# Mutating a minibinder against a MarR family regulator

The target was a MarR family winged helix-turn-helix transcriptional regulator from Mycobacteriales.

Target sequence: MTISAGIVADASLGGALNSLGRALSRRVDDVVDGCGLSADHWYALEVIVRNDGIAMTELARQLSIPAPTVTKFVDRLVSEALVFRLADHLDRRRILVHTSRRGDDIYRQLLPEVLRVEHEFRSNLTDADASTLRAILSTTRQDTD

Starting binder: GETREERDARIRREPHEGNRGAAERYIEQVARELGRPLSPEEKAEIRRAFARAAEEEERILTR

Computed backbone of the complex, before any changes:
Amino acid sequence: MTISAGIVADASLGGALNSLGRALSRRVDDVVDGCGLSADHWYALEVIVRNDGIAMTELARQLSIPAPTVTKFVDRLVSEALVFRLADHLDRRRILVHTSRRGDDIYRQLLPEVLRVEHEFRSNLTDADASTLRAILSTTRQDTD
Amino acid sequence: GETREERDARIRREPHEGNRGAAERYIEQVARELGRPLSPEEKAEIRRAFARAAEEEERILTR
């Protein structure tokens, strides 16, 4: 069974996007599960690793999820000793999230496998469809700015 | 390859070097945003905060 089999019909746009996202997340879950993470935790960790010291509010914005949900993701990452919170030296009311050494090592170790899974997922799309999706995502991000 | 337990043990052995690097990067970022070098006291405060985070990480990993 291919990834596209469940999205062949004339599904609503929202239903199709949700199905596609869940299918990708399931594949990523398989890679990161051995380290006690889900795909959601992985993508949150990825943003933190690439933006060490990111503010909680900015993390929520980049992930396009509500602040309470981001707090739960960060709580899980803290409980696994992958990230930690510190008050911002410039504004003590702000909380920054930093990657721990363990978080960086685990991220670097898993990244090649996650990239492989994402590449395989993309290869089940035509080049035109993949390019269209990338363009849509870029346009959507611009509209929210 | 390396097991999860071996990886965790390796990280525990060297926690200060990783967090020390992050503290220094953050110090440099704060200095850049302030437009001035941080005082020794400001640097020490930041370094202590990172050291406390490293201790908490070790506590989580050792139960």

All structures and outcomes reflect a computer model's prediction of the interface, and none was measured in a laboratory.

## Trial 1: Arg25His, Glu45Arg and Ile46Arg

In the starting binder, the initial baseline, Arg25 on the first helix formed a salt bridge with target Asp52. On the second helix, Glu45 grazed target His89 and Arg92, and Ile46 rested against His89.

Together the mutations were predicted to diminish binding, and the binder could not be placed reliably. Losing the salt bridge or bringing positive charges near target Arg92 may have contributed, but the effects could not be separated.

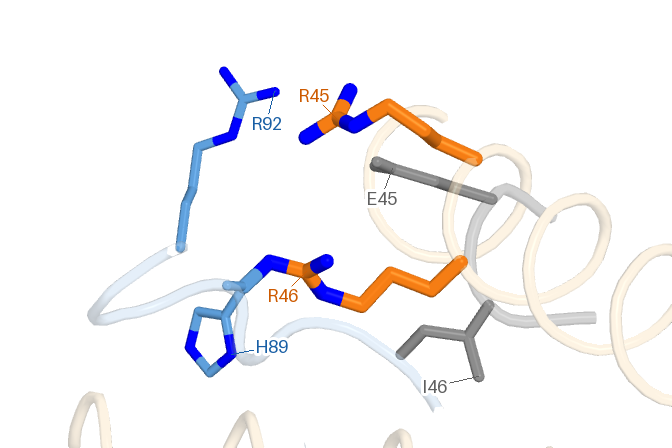
Ile46Arg and Glu45Arg near target His89 and Arg92, with old side chains gray, new ones orange and target residues blue. These views use one predicted model apiece and draw its polar contacts as dashes; the text counts only contacts that most of the models share.

## Trial 2: Gly21Lys, Gln29Arg and Glu57Lys

Gly21 and Gln29, on the binder's first helix, had no lasting target contacts, while Glu57 on the second lay against target Ala81.

Predicted binding diminished, and the variant's position was uncertain. Every mutation added positive charge, possibly a poor match for a site containing target Arg101 and Arg102, though none could be blamed individually.

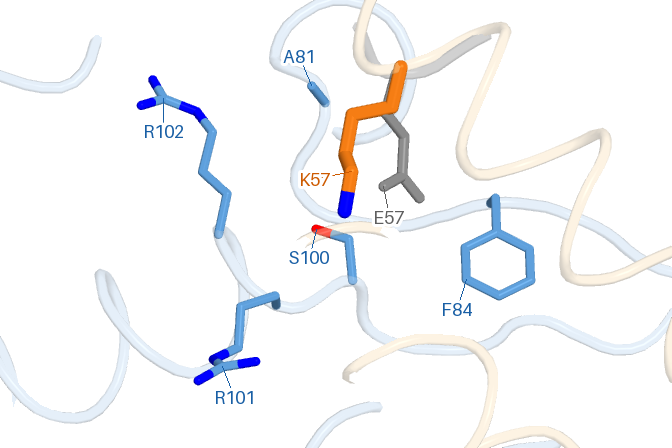
Glu57Lys with target Ala81, Phe84, Ser100, Arg101 and Arg102.

## Trial 3: Glu57Tyr

Here binder Glu57, the neighbor of target Ala81, was replaced alone.

Tyrosine was predicted to diminish binding and yielded no dependable structure of the complex. Its bulky, rigid ring may have fitted poorly where a slimmer, flexible side chain had been.

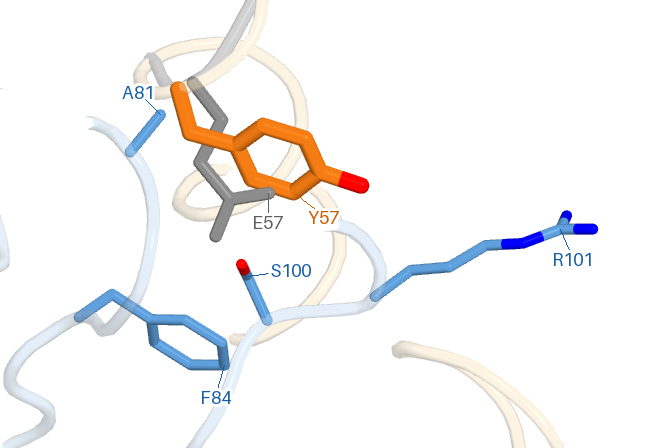
Glu57Tyr with target Ala81, Phe84, Ser100 and Arg101.

## Trial 4: Arg4Met, Ile11Glu and Ile46Tyr

Early in the binder's first helix, Arg4 brushed target Gly34 and Ile11 brushed target Arg102. Ile46 sat against target His89.

The set was predicted to diminish binding, leaving the binder's placement unresolved. Both this trial and trial 1 enlarged residue 46, suggesting limited room beside target His89, but neither tested that change alone.

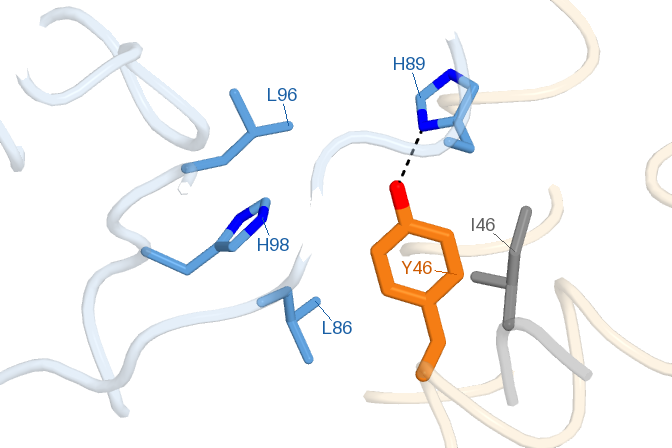
Ile46Tyr with target Leu86, His89, Leu96 and His98.

## Trial 5: Arg10His, Tyr26His and Ile60Val

Binder Arg10 had no steady partner, and Ile60 touched target Ala81. Tyr26, on the first helix, hydrogen-bonded to target Asp88 and the His89 backbone while nestling against His89, Leu96 and His98.

The prediction was for diminished binding, with no trustworthy arrangement of the two chains. Histidine is shorter than tyrosine and lacks its hydroxyl, making position 26 a plausible but unproven cause.

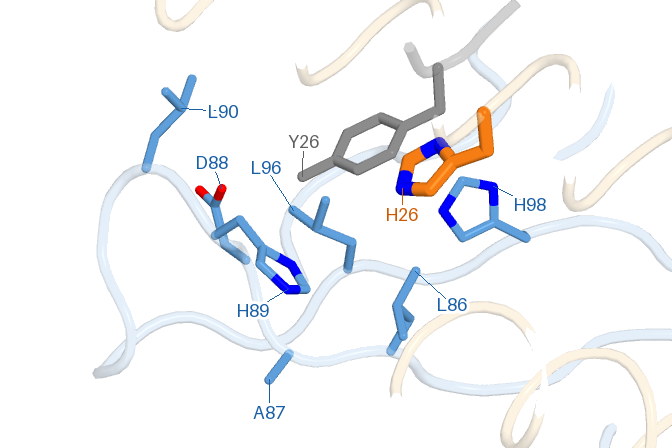
Tyr26His with target residues including Asp88, His89, Leu96 and His98.

## Trial 6: Glu58Pro

Glu58 lay in the binder's second helix and made no consistent contact with the target.

Proline there was predicted to diminish binding, and the binder found no well-defined position. Lacking a backbone amide hydrogen, proline probably disturbed the helix that held binder residues 57, 60 and 61 against target Ala81.

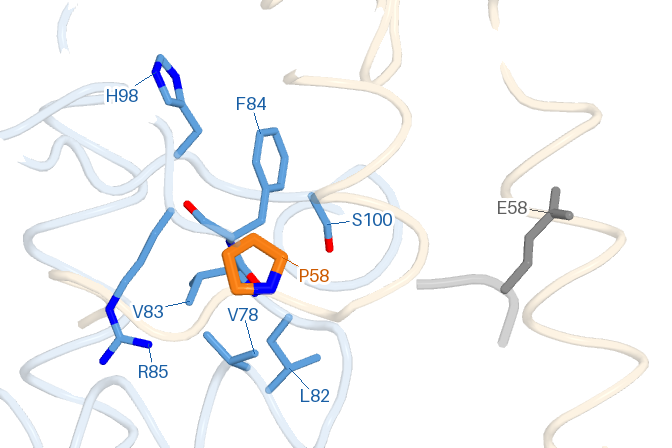
Glu58Pro, with the variant laid onto the earlier design's pose, near target Val78, Phe84, His98 and Ser100.

## Trial 7: Glu57Gln

This mutation exchanged the carboxylate of binder Glu57, beside target Ala81, for a neutral amide.

It was predicted to boost binding and became the baseline. Gln57 leaned on target Phe84. Elsewhere, binder Arg4 gained a salt bridge with target Glu46, and binder Ile11 and Glu14 gained backbone hydrogen bonds to target Arg108.

Glutamine may have suited this largely nonpolar patch by keeping glutamate's shape without the charge of glutamate or lysine or the bulk of tyrosine.

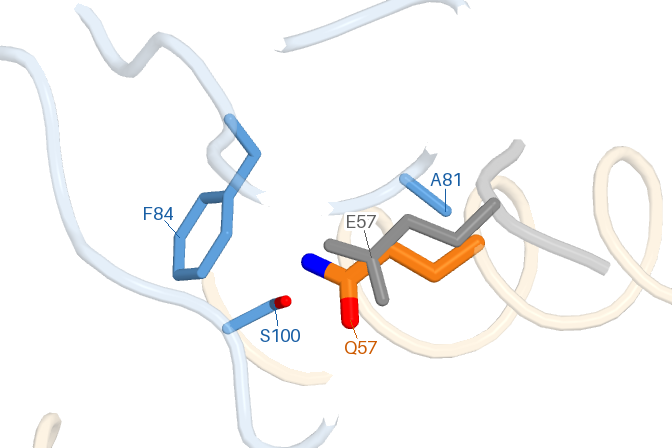
Glu57Gln with target Ala81, Phe84 and Ser100.

## Trial 8: Pro15His

Pro15, in the binder's first helix, made only glancing contact with target Arg108.

Histidine was predicted to boost binding greatly, so it joined Gln57 in the baseline. The binder shifted, and His15 settled against target Arg101 and Arg102, hydrogen-bonding to the latter's backbone. Binder Glu14 gained packing and a salt bridge with target Arg101, and Gln57 reached target Ser100. The Arg4 salt bridge disappeared, as did contacts from binder Arg7 and Ile11 to target Arg50.

The gain could have come from histidine's contacts, from relieving the helix of a proline, or from both.

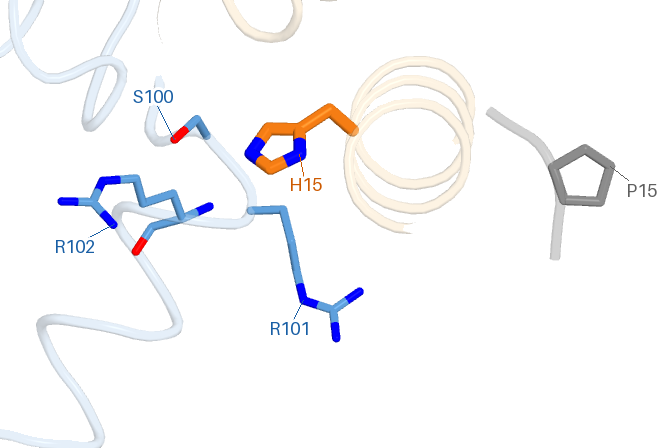
Pro15His, with the old binder laid onto the new pose, beside target Ser100, Arg101 and Arg102.

## Trial 9: His15Ala, Gln29Arg and Glu58Val

Binder His15 lay against target Arg101 and Arg102 and bonded to the Arg102 backbone. Neither Gln29 nor Glu58 had a regular target partner.

The combination was predicted to boost binding, and all three mutations entered the baseline. Arg29 hydrogen-bonded to the backbone of target Asp52 and Gly53, while Ala15 and Val58 made no steady contacts. Binder Glu17 took over the salt bridge to target Arg101 from Glu14, and Tyr26 gained packing on target His98. Gln57 left target Phe84 and Ser100 for Ala81.

Histidine's contacts were dispensable here, suggesting that proline removal had mattered in trial 8. Arg29 may have helped, but it was never tested alone and had also appeared in the unfavorable set of trial 2.

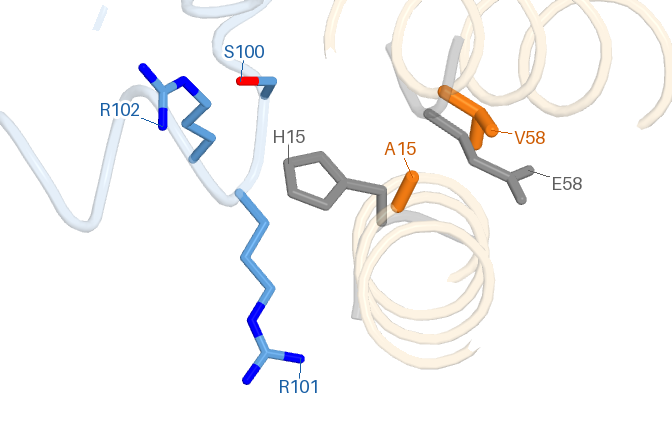
His15Ala and Glu58Val with target Ser100, Arg101 and Arg102.

## Trial 10: Glu14Asp

Glu14, on the binder's first helix, rested against target Arg101.

Shortening it left predicted binding essentially unchanged, and the baseline stood. Asp14 formed a salt bridge with target Arg101, which perhaps added little because binder Glu17 had already supplied that arginine with an opposite charge.

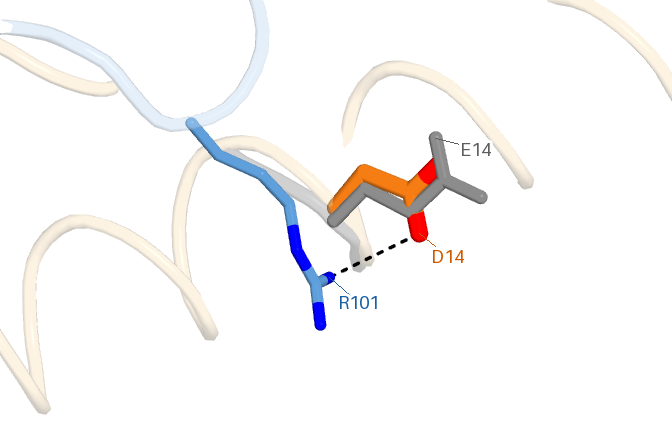
Glu14Asp beside target Arg101.

## Trial 11: Glu14Gln

The same binder glutamate, lying against target Arg101, was next made neutral.

No appreciable change in binding was predicted, so Glu14 stayed. Gln14 only skimmed target Arg101, suggesting that neither negative charge nor close packing was essential at this position.

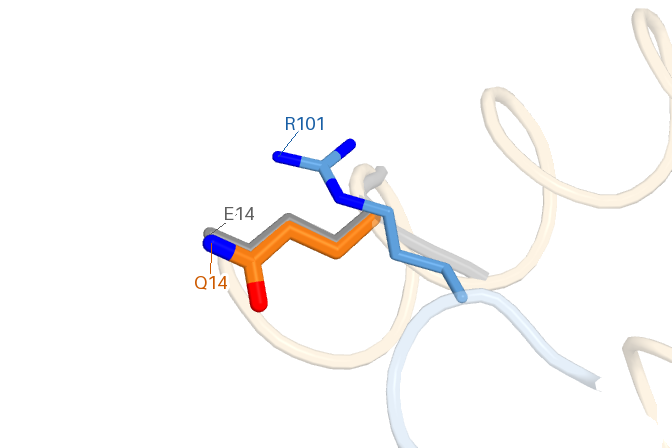
Glu14Gln beside target Arg101.

## Trial 12: Arg25Lys, Glu33Arg and Glu45Gln

In the baseline, binder Arg25 only brushed target Asp52. Glu33 lay against target Leu90, and Glu45 formed a salt bridge with target Arg92.

Predicted binding held roughly level, and the mutations were not kept. Lys25 had no steady partner, and Gln45 merely grazed target His89. Arg33 preserved the Leu90 contact but approached the like charge of target Arg94, while binder Arg29 gained packing on target Gly53. The lost salt bridge was apparently either minor or offset by other changes.

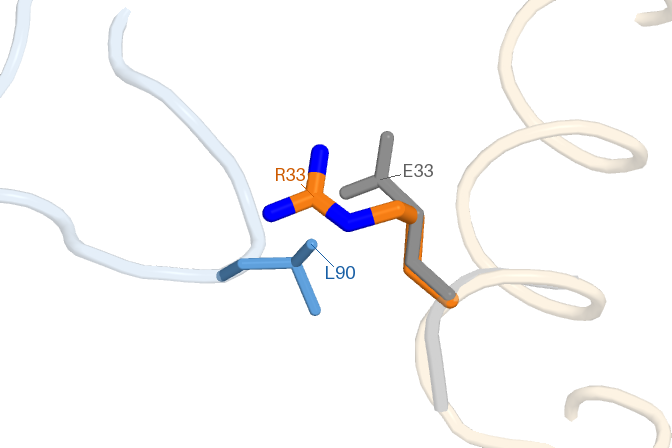
Glu33Arg beside target Leu90.

## Trial 13: Ile46Thr

Binder Ile46, against target His89, was replaced with a smaller, polar residue that is also branched.

Threonine was predicted to have little effect on binding, and the baseline kept isoleucine. Thr46 scarcely reached target His89, but binder Glu42 gained a hydrogen bond to that histidine, possibly compensating. Shrinking this residue was tolerated, whereas enlarging it had occurred only in unfavorable combinations.

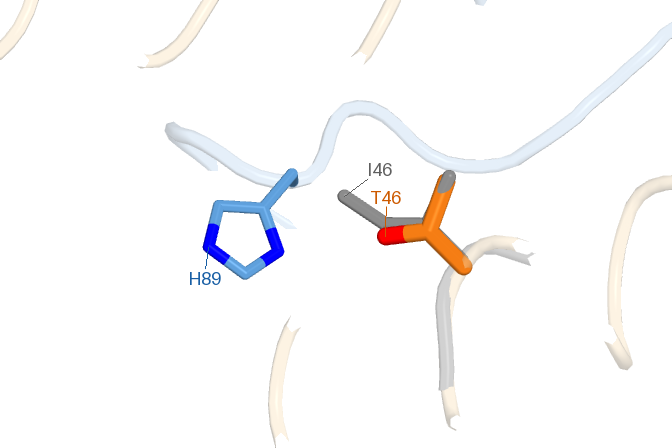
Ile46Thr beside target His89.

## Trial 14: Tyr26Ile

Binder Tyr26 still hydrogen-bonded to target Asp88 and the His89 backbone, and touched His89, Leu96 and His98.

Isoleucine was predicted to diminish binding sharply and was discarded. Of those partners, Ile26 retained only His98. Binder Glu14 and Glu17 also lost target Arg101, and Gln57 lost target Ala81.

This single mutation suggested that hydrophobicity alone was insufficient. Tyrosine's long, flat ring and hydroxyl probably anchored the binder and so supported distant contacts as well.

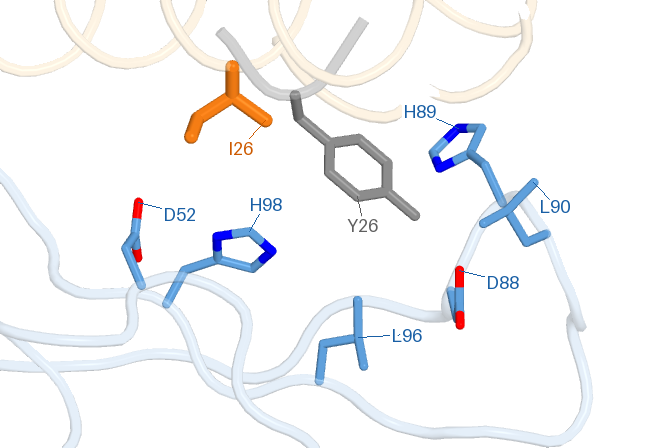
Tyr26Ile with target Asp52, Asp88, His89, Leu90, Leu96 and His98.

## Trial 15: Glu33Trp

Glu33, toward the end of the binder's first helix, touched Leu90 in a target loop.

With tryptophan, predicted binding remained about the same, and the baseline was retained. Trp33 contacted the same leucine and found no new partner. Glutamate, arginine and tryptophan all made this contact, suggesting that it required only some nonpolar side-chain surface.

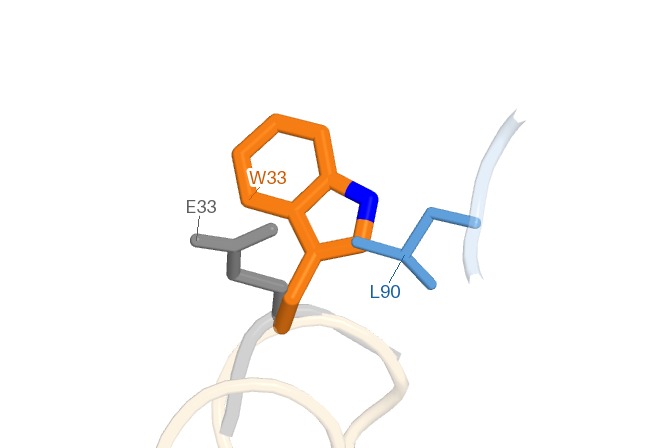
Glu33Trp beside target Leu90.

## Trial 16: Tyr26Lys, Glu42Met and Phe50Tyr

Binder Tyr26 held its hydrogen bonds and packing around target Asp88, His89, Leu96 and His98. On the second helix, Glu42 touched target His89, and Phe50 lay on target strand residues Phe84, Leu86 and His98.

A large drop in binding was predicted, and the set was dropped. The binder moved, with Lys26 forming a salt bridge to target Asp52 and packing and hydrogen-bonding with His98. Met42 stayed on target His89. Tyr50 kept target Phe84 but exchanged Leu86 and His98 for Ser100 and a hydrogen bond to the Thr99 backbone.

Binder Asn19 left target Phe84 to bond with the Arg101 backbone, and binder Arg29 paired with target Asp52. Binder Glu14 and Glu17 lost target Arg101, which now faced the like charge of binder Arg25.

Given trial 14, losing Tyr26 could have sufficed, although Tyr50 and Met42 may have contributed. The new polar contacts evidently did not compensate.

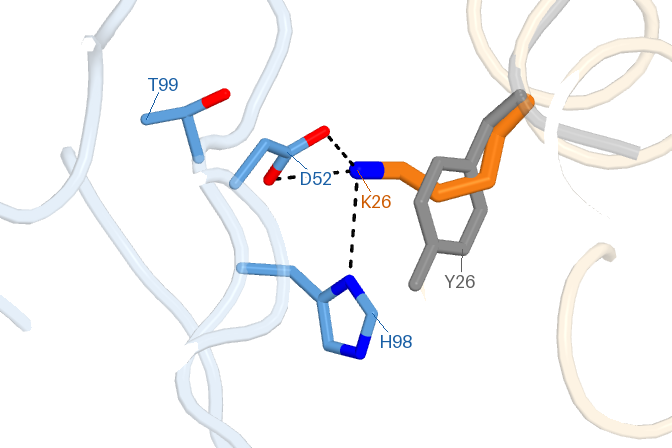
Tyr26Lys, with the old binder laid onto the new pose, near target Asp52, His98 and Thr99.

## Trial 17: Glu14Tyr

Binder Glu14, against target Arg101, was exchanged for an aromatic residue.

Binding was predicted to be largely unaffected, so glutamate remained. Tyr14 lay against target Arg101 and Arg102 and hydrogen-bonded to Asp105. The contacts did not explain why this brought no gain, but the result matched the tolerance shown for aspartate and glutamine.

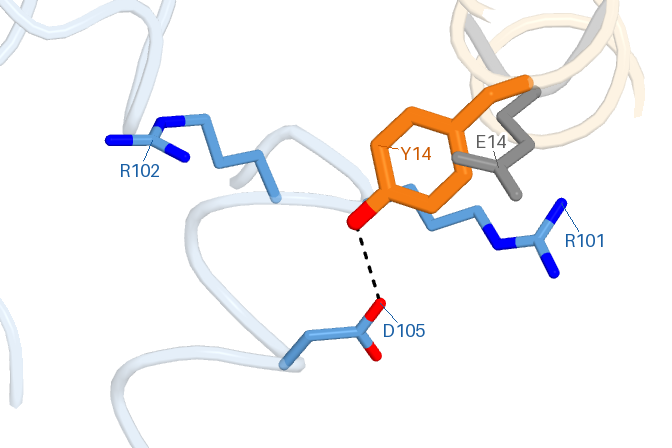
Glu14Tyr with target Arg101, Arg102 and Asp105.

## The final design and the target's preferences

The best design was the baseline from trial 9, carrying Pro15Ala, Gln29Arg, Glu57Gln and Glu58Val. Its interface was modelled with confidence, and it was predicted to bind far better than the starting binder.

Final binder: GETREERDARIRREAHEGNRGAAERYIERVARELGRPLSPEEKAEIRRAFARAAEEQVRILTR

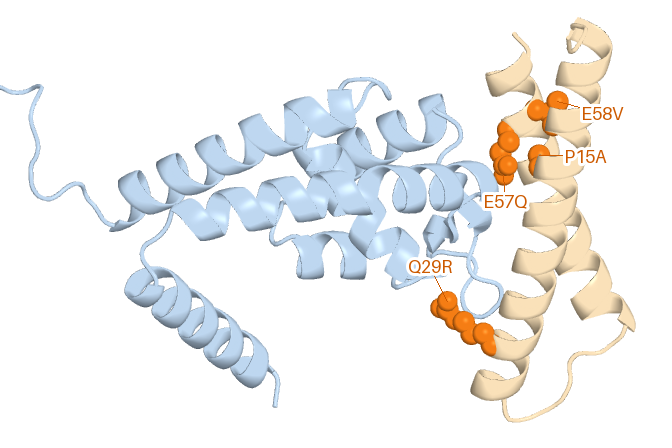
The whole final complex, with the target pale blue, the binder pale orange and side chains that differ from the start as orange spheres.

The predictions most clearly favored tyrosine at binder position 26, packing among target His89, Leu96 and His98 and hydrogen-bonding to the Asp88–His89 loop. Around it, nonpolar binder residues carried much of the interface: Val30, Leu34 and Ile46 on target His89 and Leu90; Ala49, Phe50 and Ala53 on the Phe84 and Leu86 surface; and Ile60 and Leu61 on Ala81. Most were never varied alone, so their best identities remained open.

At binder position 57, the predictions favored neutral, slender glutamine, and at 15, histidine or alanine over proline. The best design also set binder Glu17 against target Arg101 and binder Arg29 against the backbone of target Asp52 and Gly53, although neither contact's value was isolated. Binder positions 14 and 33 accepted varied side chains without gain.

The predictions argued against replacing Tyr26, placing proline at helical positions 15 or 58, and putting tyrosine at 57. Less certainly, they disfavored lysine at 57 and large side chains at 46.